# Tuning a nanobody against a DUF2177 family protein

The target is a DUF2177 family protein from Burkholderiales.

Target sequence: MLAAWGVALLITGVLDAWWLGSMARQFYRRALAPWMAEPVRWQPAALFYLGYPLALVLLALTPWPEDGTTAAWRSALAGLMAYGTYDLTNLATVRGWPRRLAPVDMAWGTVASAAAGWGAWMVMT

Starting nanobody (both chains are numbered sequentially): QVQLQESGGGLVQAGGSLRLSCAASGSVSDYYMMTWYRQAPGKQREWVATMDVYDQPNYASSVEGRFTLSRDNAKNTVYLQMNSLKPEDTAVYYCNLYRLGVDYWGQGTQVTVSS

Here is the predicted structure of the unmutated complex.
Amino acid sequence: MLAAWGVALLITGVLDAWWLGSMARQFYRRALAPWMAEPVRWQPAALFYLGYPLALVLLALTPWPEDGTTAAWRSALAGLMAYGTYDLTNLATVRGWPRRLAPVDMAWGTVASAAAGWGAWMVMT
Amino acid sequence: QVQLQESGGGLVQAGGSLRLSCAASGSVSDYYMMTWYRQAPGKQREWVATMDVYDQPNYASSVEGRFTLSRDNAKNTVYLQMNSLKPEDTAVYYCNLYRLGVDYWGQGTQVTVSS
């Protein structure tokens, strides 16, 4: 449990660093500019960064998958649900919310979660 | 410090057209939303249209197909082209700029549509 969480945390950390060190950072700054905190509140961000990989392991890798395809698929679904909740509920309710944010962010969340869950499964198996 | 100046309002016959302008001046250095609202006498202020941070317009159903947003970034100006005007479009039209959690409002411009 703790080791799987640690591996998932490392993978999401590396993927997020790569994603937000690329052109994606500018995409999100533009998309969220009307509402962006300056500076970003690090305490909620840290809580999410630590908590999301734990939830992914608990929801997608419990019970422990028999193969990597199951680990990836369950983790992808968890990512889609989590990111879809944020992106789609805001798109539905917040006036002026950018229409292009949801597909880009949900695709990222799905792929990143699949990679994290699969990677944690691979290392711990 | 952003200041907004609406212009282009006036009196027009039903079926006519007007183009409203909202010119932004001051420290406009980041991405923002521009929104048009309108308020008729004795009524609550009504959302009309929003130009999002990617310059994609969204319209209220009451004006969809008749009103068109556009932006001139060189002049920091957003235009609202109002076609096929109806008497129920009569209101004071306000522009709003929303940036970094702060709303900026213009003074409003009167649009009157006679039957």

All structures and effects here come from computer prediction, and real binding may differ.

## 1. What does Y31I do in CDR1?

The binder's Y31 rests against the target's R30. This variant exchanges its ring for a branched aliphatic side chain.

Prediction: Computed binding goes down, so the starting design remains the parent, the best design so far. The variant cannot be placed reliably on the target. A flat ring may suit arginine's guanidinium group better than isoleucine does.

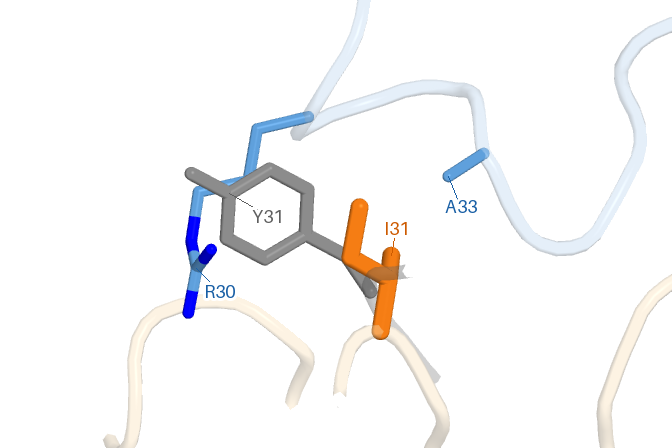
Y31I near target R30 and A33, with the old side chain in gray, the new one in orange and target residues in blue. Only one of the repeated predictions is pictured each time, with dashes for its possible hydrogen bonds; a bond that most other predictions lack is treated as absent in the text.

## 2. How does L100R affect CDR3?

The binder's L100 only grazes A33 and P34 in a target helix. Arginine brings length and positive charge.

Prediction: The modelled interaction gets stronger, and this variant becomes the parent. The new arginine forms a salt bridge with E38 in a target loop, which probably outweighs the accompanying loss of contact between binder M33 and target P34.

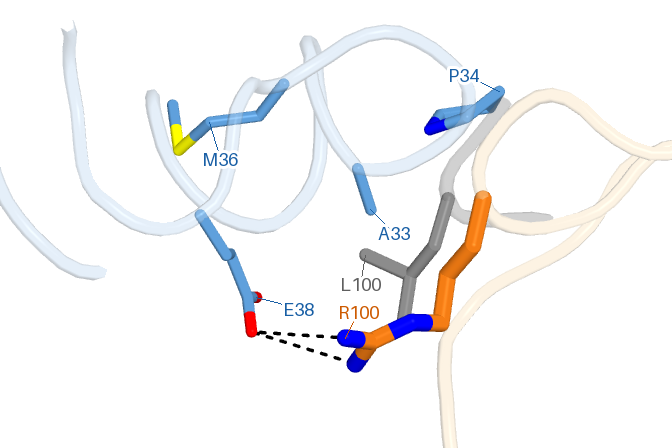
L100R with target A33, P34, M36 and E38.

## 3. What happens with Y98N?

In CDR3, Y98 lies against the target's P34 and W35. Asparagine is smaller and more polar.

Prediction: The modelled interface deteriorates sharply, with no dependable binding arrangement, and the parent stays. Proline and tryptophan offer largely nonpolar surfaces that a short amide probably covers poorly.

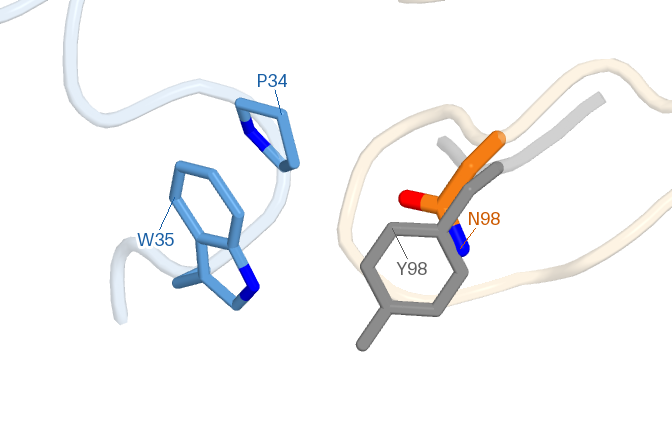
Y98N beside target P34 and W35.

## 4. How does M33R/Y98F/R100L fare?

Binder M33, in CDR1, touches the target's W35 and G96, while Y98 covers target P34 and W35. The third mutation restores leucine where the binder's R100 pairs with target E38.

Prediction: The combination is predicted to be very damaging and is dropped. No convincing complex emerges. Giving up the salt bridge may contribute, but the three effects cannot be separated.

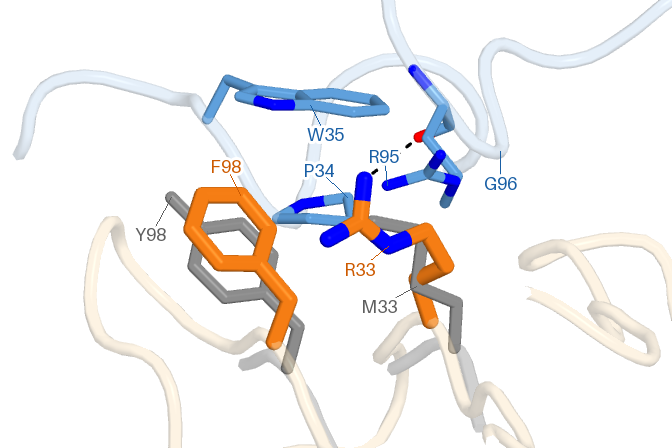
M33R and Y98F with target P34, W35, R95 and G96.

## 5. What does T50E change?

T50, in CDR2, sits at the edge of contact with the target's loop residues R95 and G96. Glutamate is longer and acidic.

Prediction: The mutation is predicted to be tolerated without benefit, so the parent keeps T50. E50 hydrogen bonds to the backbone of target G96, a gain perhaps cancelled by the cost of taking a charged group out of water.

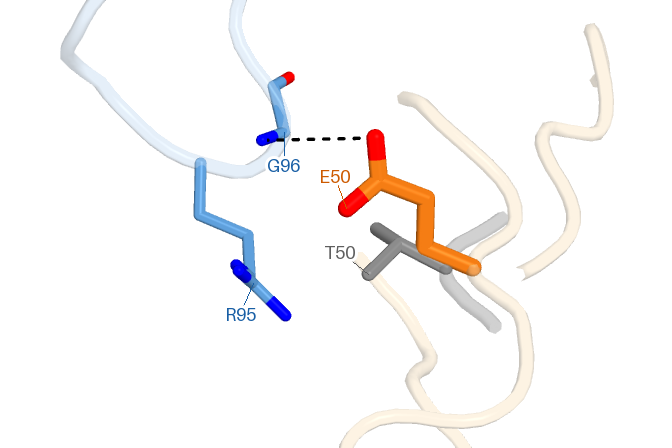
T50E next to target R95 and G96.

## 6. What comes of M33S/Y54L/Q56W?

Binder M33 contacts target W35 and G96. In CDR2, Y54 nestles among the target's F27, R30, A31, P98 and R100, hydrogen bonding to the backbones of F27 and A31. Nearby Q56 just brushes target R99 and R100.

Prediction: Computed binding falls steeply, and the parent is unchanged. The variant finds no reliable position. Losing the well-surrounded ring at 54 is a plausible cause, though the smaller serine or bulky tryptophan could also matter.

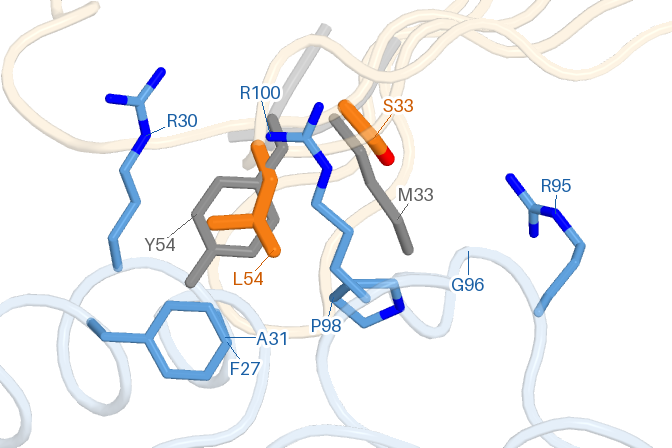
Y54L and M33S with target F27, R30, A31, R95, G96, P98 and R100.

## 7. What is the effect of V53P/Y54F/Y98L?

Binder V53 touches target R30, A31 and P34 and makes a backbone hydrogen bond to R30. Y54F removes the hydroxyl from the ring lying among target F27, R30, A31, P98 and R100. Y98L puts an aliphatic group where tyrosine meets target P34 and W35.

Prediction: The trio is predicted to boost binding and becomes the parent. P53 keeps the bond to R30 and the contacts with R30 and P34, F54 keeps tyrosine's neighbors without its hydrogen bonds, and L98 still covers P34 and W35.

Elsewhere, binder M33 regains target P34, while binder Y31 loses target A33. The binder's R100 now bonds backbone to backbone with target A33 and P34, and its salt bridge is no longer evident. Proline may stiffen CDR2 and CDR3 may sit more closely, but no single mutation can be credited.

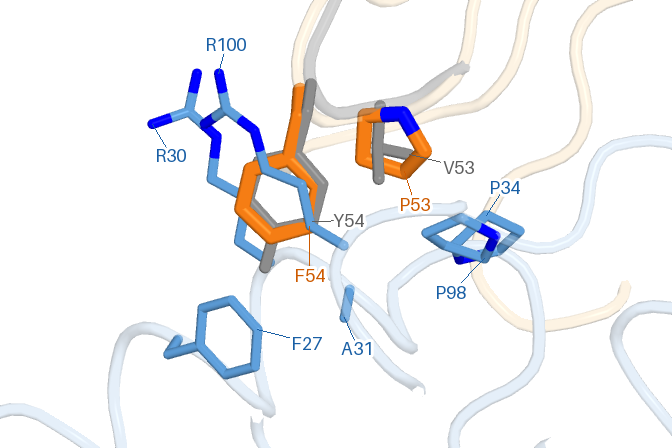
Y54F and V53P with target F27, R30, A31, P34, P98 and R100.

## 8. Where does Q56E/R99Q/R100A lead?

Binder Q56 lightly touches the target's R99 and R100. In CDR3, the binder's own R99 skims target A33 and P34, which its R100 holds through backbone hydrogen bonds.

Prediction: Computed binding stays about level, and the parent is retained. E56 leans on target R100 and forms a salt bridge, while Q99 remains peripheral. A100 preserves the backbone bonds, suggesting that arginine is now dispensable there, although gains and losses could be cancelling.

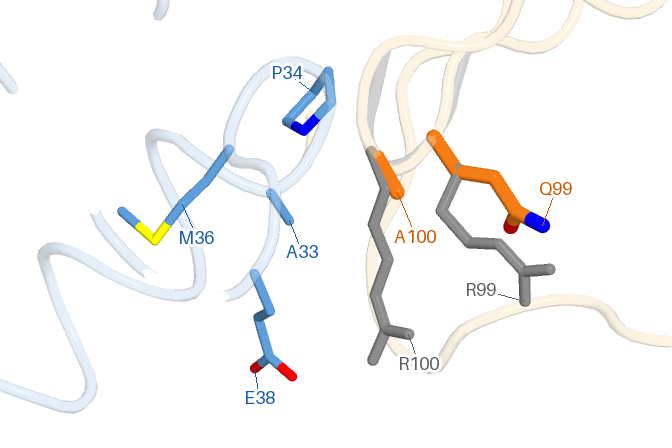
Binder R100A and R99Q with target A33, P34, M36 and E38.

## 9. How does M33R/Q56D/R99Q play out?

Binder M33 lies against target P34, W35 and G96. Binder Q56 has only marginal contact with target R99 and R100, as does binder R99 with target A33 and P34.

Prediction: The modelled interface improves, making this the new parent. R33 gives up W35, keeps P34 and G96, and hydrogen bonds to the backbone of target R95. D56 forms a salt bridge with target R100, and Q99 still contributes little contact.

Either new polar link could help, but neither is tested alone. Evidently M33R, also present in variant 4, can work in a different setting.

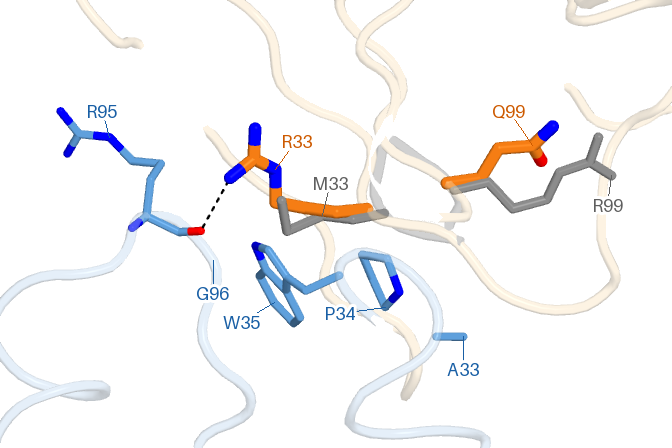
Binder M33R and R99Q with target A33, P34, W35, R95 and G96.

## 10. What difference does D103E make?

D103, in CDR3, has no lasting contact with the target. Glutamate keeps the charge and adds a carbon.

Prediction: The modelled interaction is essentially unchanged, and D103 stays. E103 makes no consistent contact either, which likely explains the indifference.

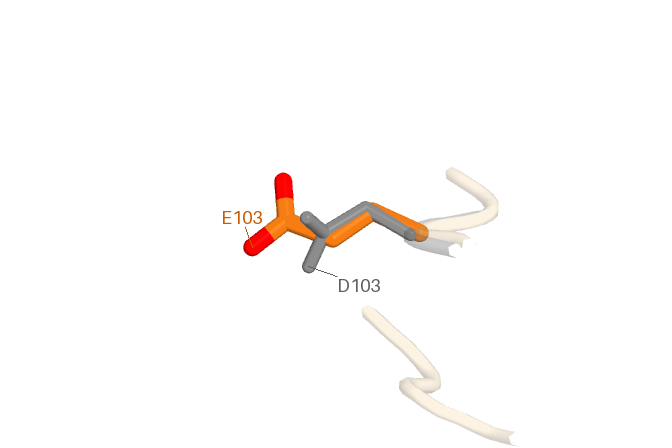
D103E, with no target residue near enough to draw.

## 11. What follows from Y32M?

Y32, in CDR1, makes only glancing contact with target P34. Methionine replaces its ring with a flexible chain.

Prediction: This mutation is predicted to diminish binding greatly and is discarded. The complex no longer takes a dependable shape. Target contacts do not explain so large an effect; the ring may instead support the binder's own loops.

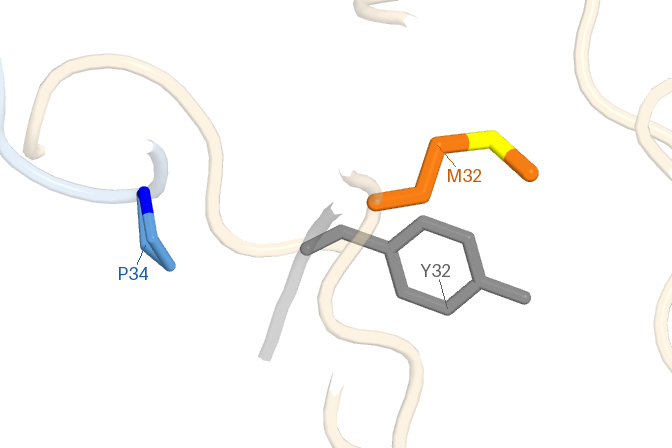
Y32M beside target P34.

## 12. What does F54L do on its own?

The binder's F54 is surrounded by target F27, R30, A31, P98 and R100. Leucine is also hydrophobic, but smaller and not aromatic.

Prediction: The modelled interaction gets much weaker, so the parent keeps F54. No reliable fit is found. Since tyrosine and phenylalanine both sit here, the site appears to need a broad, flat ring against its proline, phenylalanine and arginines. The same preference could explain variant 6.

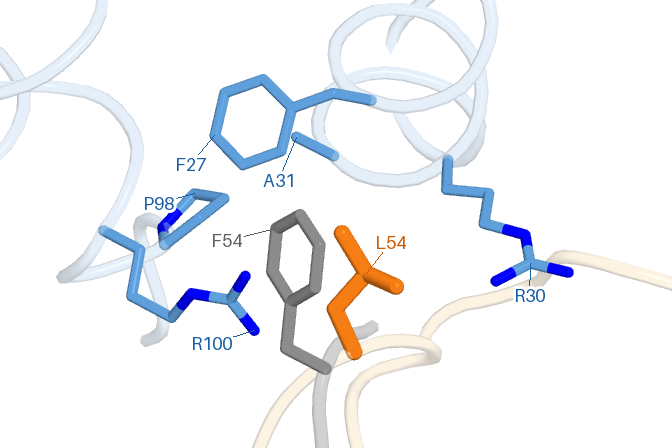
F54L among target F27, R30, A31, P98 and R100.

## 13. How does the binder respond to V102T?

V102, in CDR3, makes no persistent target contact. Threonine is similar in shape but carries a hydroxyl.

Prediction: The swap is predicted to be neutral and is not carried forward. T102 also stays clear of the target, so its polarity probably has little to act on.

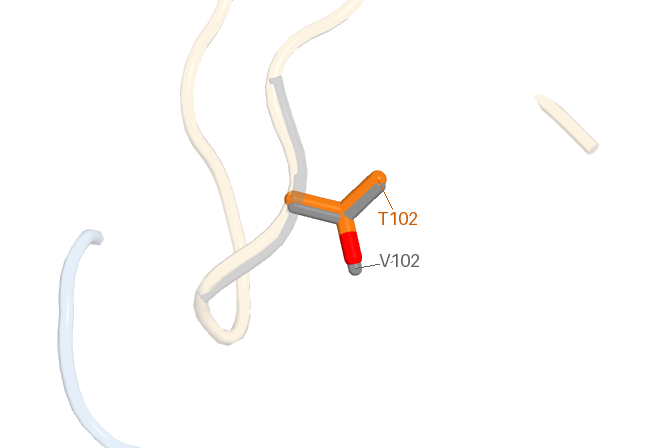
V102T, with no target residue within drawing range.

## 14. What results from Y31R/F54P/D55P?

Binder Y31 rests on target R30, which D55 in CDR2 only grazes. F54 fills the site formed by target F27, R30, A31, P98 and R100.

Prediction: Computed binding drops heavily, with no trustworthy placement, and the parent stands. The variant removes two rings whose separate replacements were already unfavorable in the models. Charge repulsion with target R30, or strain from consecutive prolines, might add to the damage.

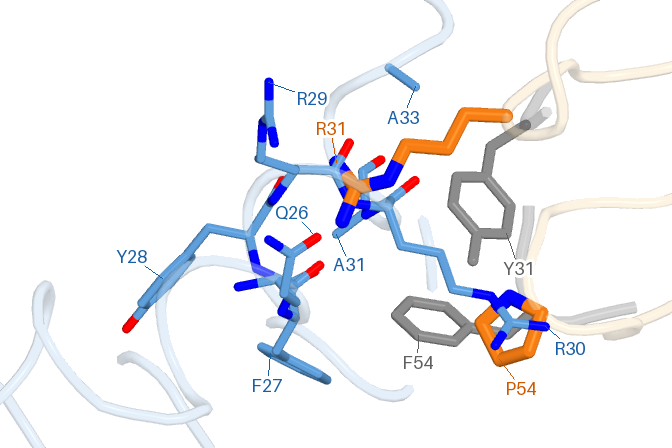
F54P and Y31R laid onto the parent's pose, with target residues including F27, R30, A31 and A33.

## 15. What does D56E do in CDR2?

The binder's D56 forms a salt bridge with the target's R100. Glutamate extends the same charge a little farther.

Prediction: The modelled interface holds steady, and D56 is kept. E56 preserves the salt bridge and also lies against the arginine, suggesting that either acid can reach it.

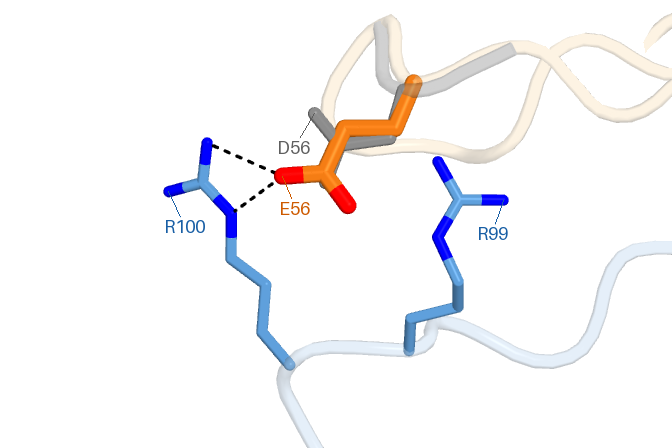
D56E with target R99 and R100.

## 16. How does R33S/D52F/F54I turn out?

Binder R33 touches target P34 and G96 and bonds to the R95 backbone. In CDR2, D52 contacts target P98, and F54 sits among target F27, R30, A31, P98 and R100.

Prediction: The set is predicted to be highly damaging and is not adopted. No credible complex forms. Losing the ring at 54 may be enough, though serine's short reach and added bulk at 52 could contribute.

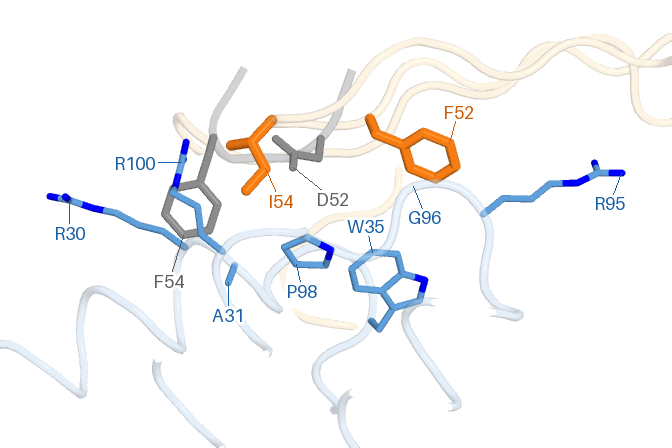
F54I and D52F with target R30, A31, W35, R95, G96, P98 and R100.

## What does this target want from a binder?

The best design overall is variant 9, carrying M33R/V53P/Y54F/Q56D/Y98L/R99Q/L100R. It is predicted to bind far better than the starting nanobody, with moderate confidence in the modelled interface.

Final sequence: QVQLQESGGGLVQAGGSLRLSCAASGSVSDYYRMTWYRQAPGKQREWVATMDPFDDPNYASSVEGRFTLSRDNAKNTVYLQMNSLKPEDTAVYYCNLLQRGVDYWGQGTQVTVSS

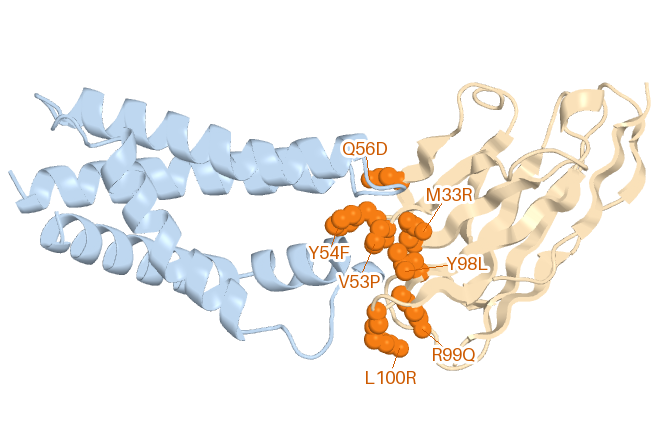
The final complex, with the target in pale blue, the binder in pale orange and side chains that differ from the start as orange spheres.

The predictions favor an aromatic ring at binder position 54, set among the target's F27, R30, A31, P98 and R100. They also favor a sizeable hydrophobic residue at 98, such as leucine or tyrosine, over target P34 and W35, and tyrosines at 31 and 32.

Around these, the preferred design places arginine at 33 toward the target's R95 backbone and an acid at 56 toward target R100, though both gained their place as part of a group. Framework W47 rests on target R95. Backbone hydrogen bonds run from binder P53 and P57 to target R30 and R99, and from binder positions 100 and 101 to the target's A33–P34 stretch. Conservative changes at binder 102 and 103 make little predicted difference.

The models argue against a nonaromatic residue at 54, a small polar one at 98, and removing either CDR1 tyrosine, even Y32, which scarcely meets the target.